A tryptophan, set in a loop between two arginines in the sequence, marked the binding site on cytochrome b5 from Mucilaginibacter, the target of this nanobody (VHH). All structures and binding effects described here came from computation, and none from experiment.

Target sequence: MTLPVYTRSQLALRNGQDKPQIWVAYRGNIYDVGKSRLWRDGKHYEHWAGQDLTEELADAPHADDVFKRFDIVGILG

Starting nanobody: QVQLQESGGGLVQAGGSLRLSCATSTHIRSLAEVAWFRQAPGKEREFVAVLYVIFSDTDYANSVKNRFTISRDNAKNTVYLQMNSLKPEDTAVYYCAATKAWPVDVRDSEFDNWGQGTQVTVSS

The two are predicted to dock like this:
């Protein structure tokens, strides 16, 4: 199974506004967070939807666990 | 495993205030979300308030908006629930809950770690 590669520009469109998908990237993987109420409602996380969160989460211990409930849909190229 | 310990509950007259504390065994920044739930006798446990740790954001159940405030003190590894304008309907056991993963919803099934609870009783 080969995951698609997306550019940062393609990722940025998946913010729930430009396109209906809500994706975020972390350490090279793109995660579909659209089933999360927090991200679907477009509150504070709308600033981060369609973004690479690797640096924002660098100081969070166990940051790998943050995405364990979400599917990987691609690789950030 | 994150250990959580609630304190600050008690008996208070309607219209009064209480501040609940939830001491965590780990740094707050190592958590994704910390929330308060409550359960009145004979009722299902219900969501009260949540702190989204990384983004320093909060959300509340409609029944407590503008009366309750969730906050934190990172130096003390403690999350607070300030409860103002208390009503008899707020009587319940209050639970602190935490998770290291972003939950899909603010339902109690989405949280991995729970305290033992602290009783709040609001008399009329």
């Amino acid at each position: 199974m080969t995951l698609p590669v997306y550019t940062r520009s393609q990722l940025a469109l998946r913010n729930g506004q430009d396109k209906p998908q809500i994706w975020v990237a972390y350490r090279g993987n793109i995660y579909d967070v659209g089933k999360s109420r927090l991200w679907r409602d477009g509150k504070h996380y709308e600033h981060w939807a369609g973004q690479d969160l690797t640096e924002e989460l660098a100081d969070a211990p166990h940051a790998d666990d943050v995405f364990k409930r979400f599917d990987i849909v691609g690789i950030l190229g | 495993q994150v250990q959580l310990q609630e304190s600050g509950g008690g008996l208070v007259q309607a219209g009064g205030s209480l501040r609940l504390s939830c001491a965590t065994s780990t740094h707050i920044r190592s958590l994704a979300e910390v929330a308060w739930f409550r359960q009145a006798p004979g009722k299902e446990r219900e969501f009260v308030a949540v702190l989204y740790v990384i983004f320093s954001d909060t959300d509340y159940a409609n029944s407590v908006k503008n009366r309750f405030t969730i906050s934190r003190d990172n130096a003390k590894n403690t999350v607070y629930l300030q409860m103002n304008s208390l009503k008899p309907e707020d009587t319940a056991v209050y639970y602190c809950a935490a998770t290291k993963a972003w939950p899909v919803d603010v339902r109690d099934s989405e949280f991995d770690n729970w305290g033992q609870g602290t009783q709040v009783t609001v008399s009329s």

Residues were numbered sequentially along each chain, not by an antibody scheme. Initially, nanobody W102 in CDR3 lay against that tryptophan, target W39, and against L53, V66, F67 and F70. The CDR2 residues I54 and F55 covered further nonpolar surface, while nanobody carboxylates paired with target R37, K43, K68 and R69. Every substitution was made in the nanobody and judged against the current lead, at first the starting design.

## Candidate 1

K100Y, in CDR3, was predicted to leave binding essentially unchanged. The lysine had touched and hydrogen-bonded to target H62. Tyrosine lost that bond but rested against H62 and D65 and made a backbone hydrogen bond with V66. These changes may have offset each other, and the substitution was not kept.

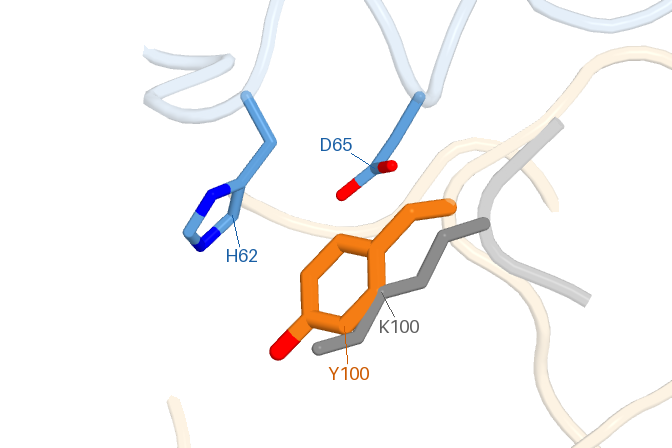
K100Y beside target H62 and D65, with the old side chain gray, the new one orange and target residues blue. These views use one predicted model apiece and draw its polar contacts as dashes; the description keeps to bonds found in a majority of the models.

## Candidate 2

I54V/K100Y/W102F/E110Q was expected to enhance affinity. In CDR2, the smaller V54 still met target L57. In CDR3, Y100 lay against target P61 and H62. F102 kept the contacts with W39, V66 and F67 and exchanged L53 and F70 for Y45 and L57. Q110 gave up the salt bridge to target R69 but retained a backbone hydrogen bond to it. Elsewhere, nanobody E33, A101 and V104 gained hydrogen bonds to target Y45, R69 and S36, respectively.

The smaller side chains may have let the loops settle more closely, but no single substitution could be credited. All four entered the current lead.

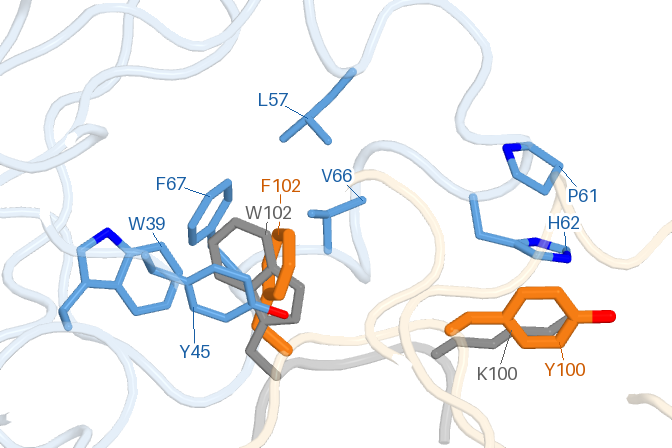
W102F and K100Y among target W39, Y45, L57, P61, H62, V66 and F67.

## Candidate 3

F55G was predicted to impair binding severely. This CDR2 phenylalanine had rested on target Y45 and W48, and with glycine the complex could not be modelled reliably. Removing the side chain presumably left that aromatic patch uncovered.

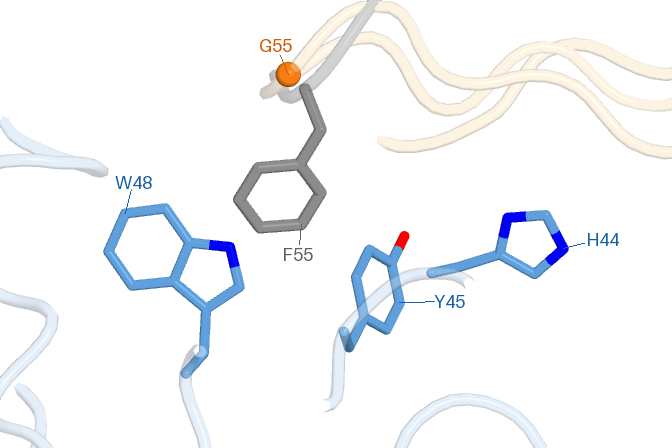
F55G laid onto the earlier pose, near target H44, Y45 and W48.

## Candidate 4

The predicted effect of F55E was strongly negative. No dependable binding geometry emerged, plausibly because a flexible, charged glutamate was a poor substitute for a ring against target Y45 and W48.

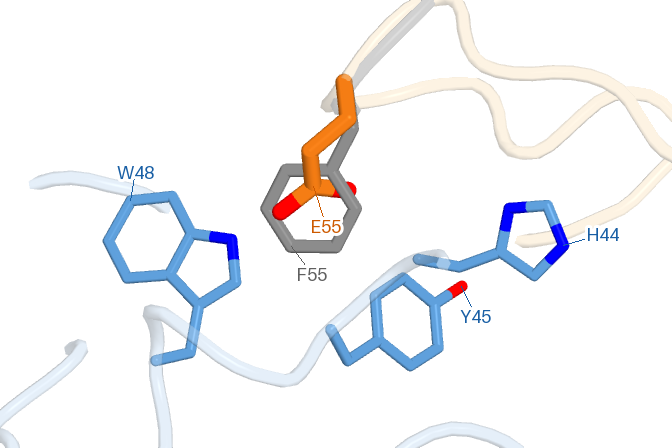
F55E superposed on the earlier pose, with target H44, Y45 and W48.

## Candidate 5

F55A was far inferior by the score, and the nanobody's placement was uncertain. Although nonpolar, alanine's methyl group was probably too small to span the target rings that phenylalanine had touched.

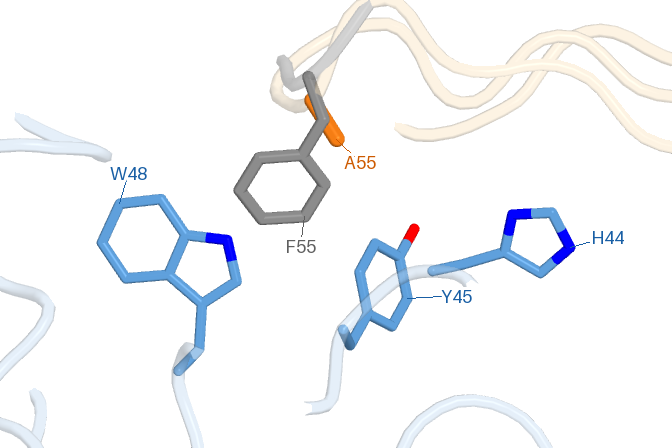
F55A placed on the earlier pose, beside target H44, Y45 and W48.

## Candidate 6

Q110P, in CDR3, was expected to reduce affinity sharply. The backbone at this position had hydrogen-bonded to target R69 with either glutamate or glutamine present. Proline, which lacks an amide hydrogen and restricts the main chain, may have disturbed that arrangement, though the model was too uncertain to show it.

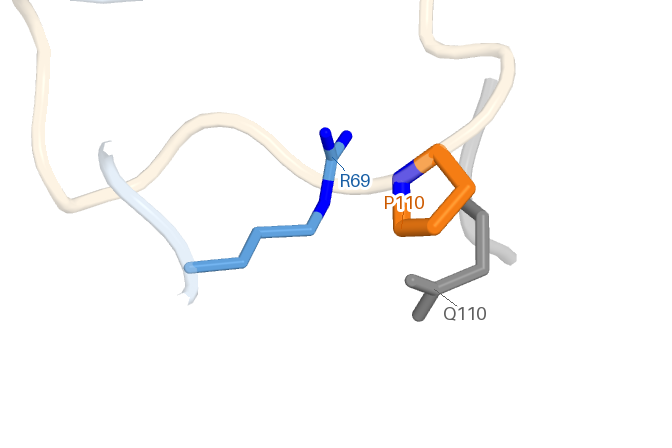
Q110P laid onto the earlier pose, next to target R69.

## Candidate 7

F111I was predicted to diminish binding greatly and gave no trustworthy complex. The phenylalanine had only grazed target R69, so contacts did not explain the loss. Its ring might instead have supported the fold of CDR3.

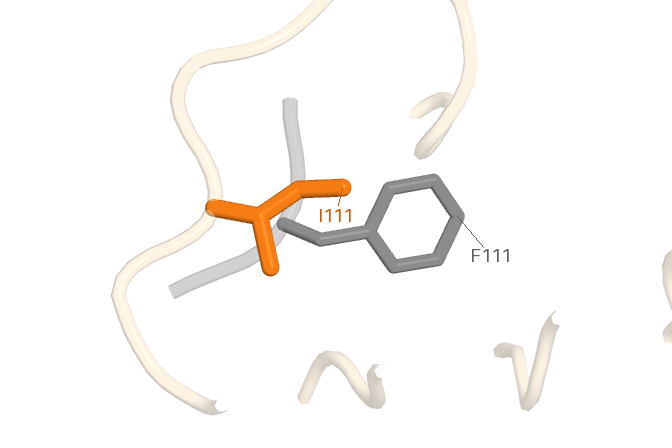
F111I on the earlier pose, with no target residue close enough to be drawn.

## Candidate 8

For E33I, in CDR1, the predicted effect was heavily negative, with no well-defined docking. Glutamate had hydrogen-bonded to target Y45. Isoleucine's branched hydrocarbon could not do so, and may also have fitted the space poorly.

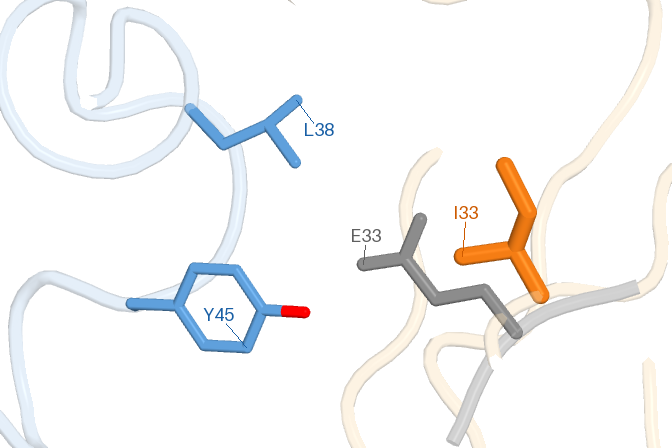
E33I near target L38 and Y45.

## Candidate 9

E33D/V54M/D59W/Y100F was much inferior by the score. It shortened the acid that had reached target Y45, lengthened the side chain on L57, put a bulky ring where aspartate had met H44, and removed the hydroxyl from the ring against P61 and H62. The resulting model was unreliable, and the loss could not be assigned to any one substitution.

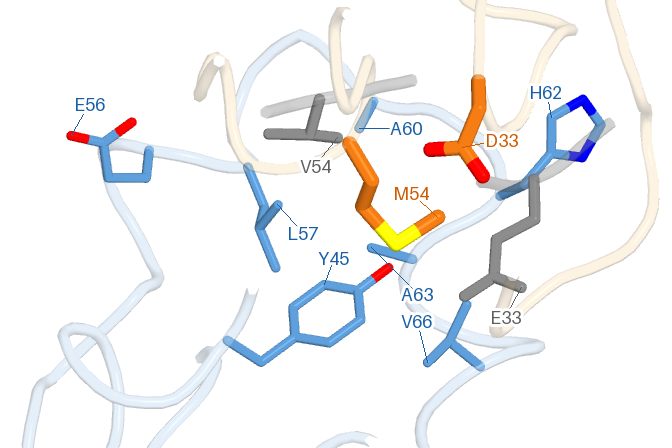
V54M and E33D with target Y45, E56, L57, A60, H62, A63 and V66.

## Candidate 10

E33R was expected to reduce affinity drastically, leaving the binding mode unresolved. A longer, positive side chain replaced the partner of target Y45. Together with the isoleucine result, this suggested that the position suited glutamate's particular size and charge.

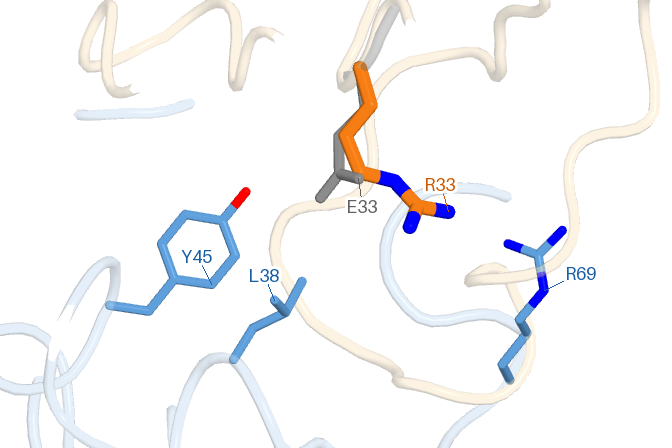
E33R overlaid on the earlier pose, near target L38, Y45 and R69.

## Candidate 11

F55D was predicted to impair binding profoundly, and no credible complex was obtained. Like glutamate, aspartate would have offered target Y45 and W48 a charge in place of a broad nonpolar face.

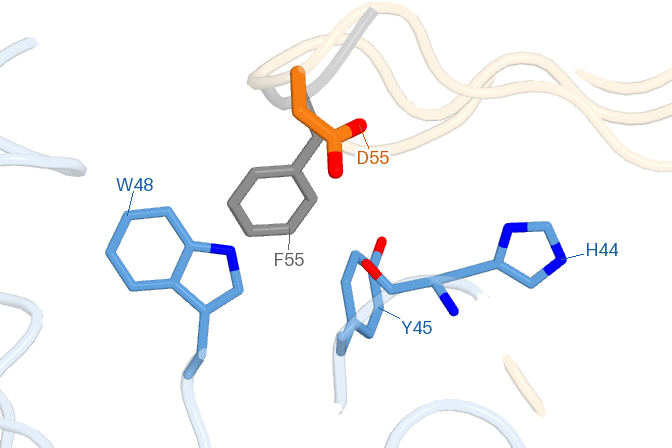
F55D laid onto the earlier pose, by target H44, Y45 and W48.

## Candidate 12

A32I, in CDR1, was predicted to boost binding greatly. Alanine had made no lasting contact with the target, whereas isoleucine lightly touched L57 and V66. It may have filled a gap beside the hydrophobic surface engaged by nanobody F102, although such light contacts only partly explained so large a gain. This candidate became the current lead.

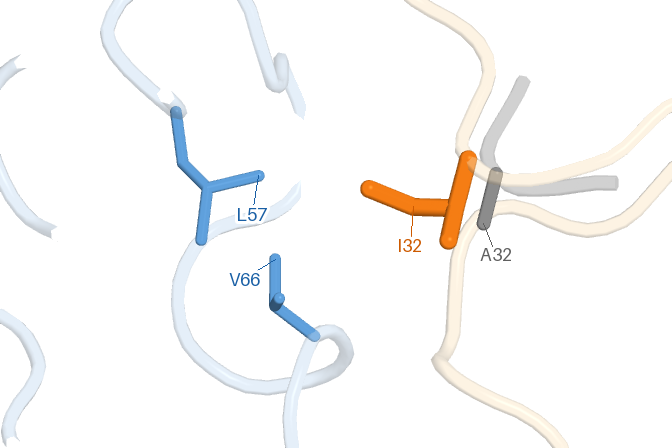
A32I beside target L57 and V66.

## Candidate 13

D105V, in CDR3, had a strongly negative predicted effect, and the nanobody could not be placed with confidence. In the current lead the aspartate only brushed target L38, which did not account for the result. It had paired with target R37 in the starting design, however, so its charge may have mattered near this basic loop.

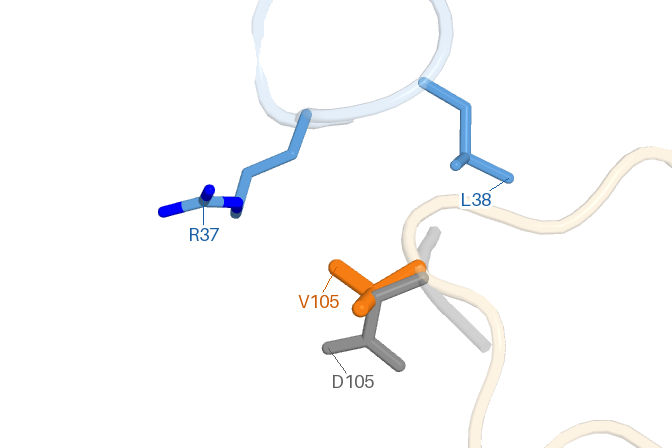
D105V superposed on the earlier pose, near target R37 and L38.

## Candidate 14

D105P was expected to reduce affinity markedly and likewise yielded an uncertain model. Proline, like valine, removed the carboxylate near target R37, a possible common cause, and it would also have constrained the CDR3 backbone.

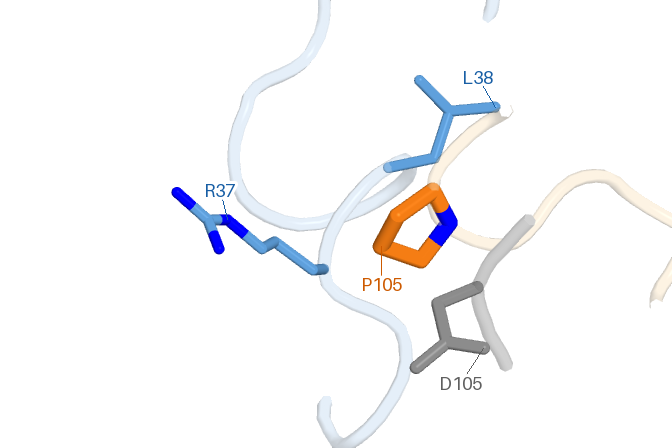
D105P with target R37 and L38.

## Candidate 15

F55L was predicted to diminish binding steeply, with no convincing arrangement of the two proteins. Leucine preserved hydrophobicity and much of the bulk. Taken with the other replacements, this suggested that target Y45 and W48 called for phenylalanine's flat aromatic ring.

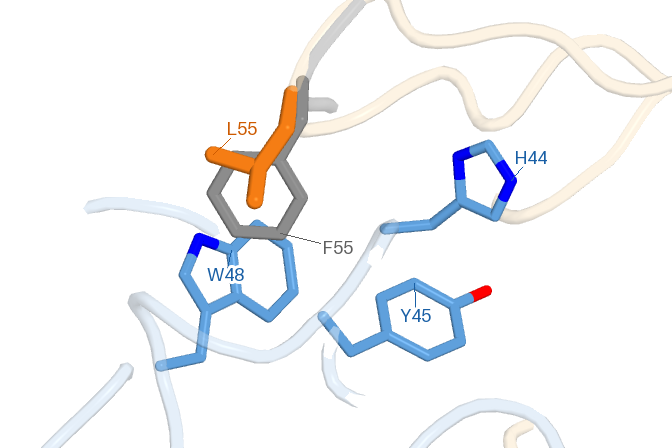
F55L placed on the earlier pose, with target H44, Y45 and W48.

## Candidate 16

P103A, in CDR3, was predicted to improve binding. Proline had lightly touched target S36, L38, R69 and F70, and alanine kept all but L38. The larger changes lay elsewhere: nanobody I32 settled against target V66, F55 gained L38, and D57 traded its contact with H44 for a hydrogen bond to H47.

Nanobody E33 and Y52 both lost their contacts with target Y45, so the E33 hydrogen bond was evidently dispensable here. Removing the proline may have freed CDR3 and allowed the interface to shift. The substitution was kept.

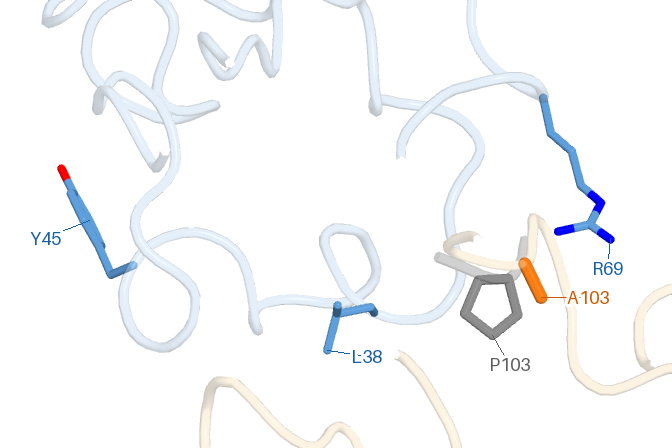
P103A near target L38, Y45 and R69.

## Final design

Candidate 16 was the best overall. It carried A32I/I54V/K100Y/W102F/P103A/E110Q, was far superior to the starting design by the score, and had a confidently modelled interface.

Final nanobody: QVQLQESGGGLVQAGGSLRLSCATSTHIRSLIEVAWFRQAPGKEREFVAVLYVVFSDTDYANSVKNRFTISRDNAKNTVYLQMNSLKPEDTAVYYCAATYAFAVDVRDSQFDNWGQGTQVTVSS

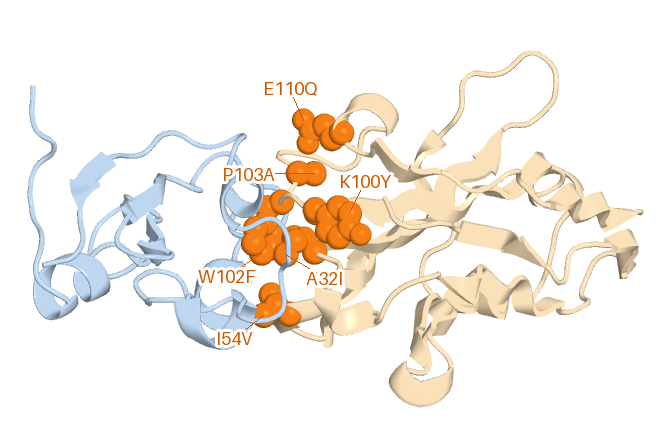
The final complex, with the target pale blue, the nanobody pale orange and side chains differing from the start as orange spheres.

The predictions favored a hydrophobic core built on two nanobody rings: F55 against target L38, W39, H47, W48 and L53, and F102 against L38, W39, L57, V66 and F67. Beside them, the branched aliphatic side chains of I32 and V54 met target V66 and L57, respectively, while the ring of Y100 covered P61 and H62.

Around this core, the models favored acids at nanobody positions 59 and 105, both paired with target R37 and the latter also with R40. Backbone hydrogen bonds tied nanobody positions 101, 102 and 110 to target R69, 102 to V66, and 104 to R37, and alanine was preferred to proline at 103. The predictions argued for retaining E33 and F111 despite their limited contacts, and for avoiding small, acidic or aliphatic residues at 55, valine or proline at 105, and proline at 110.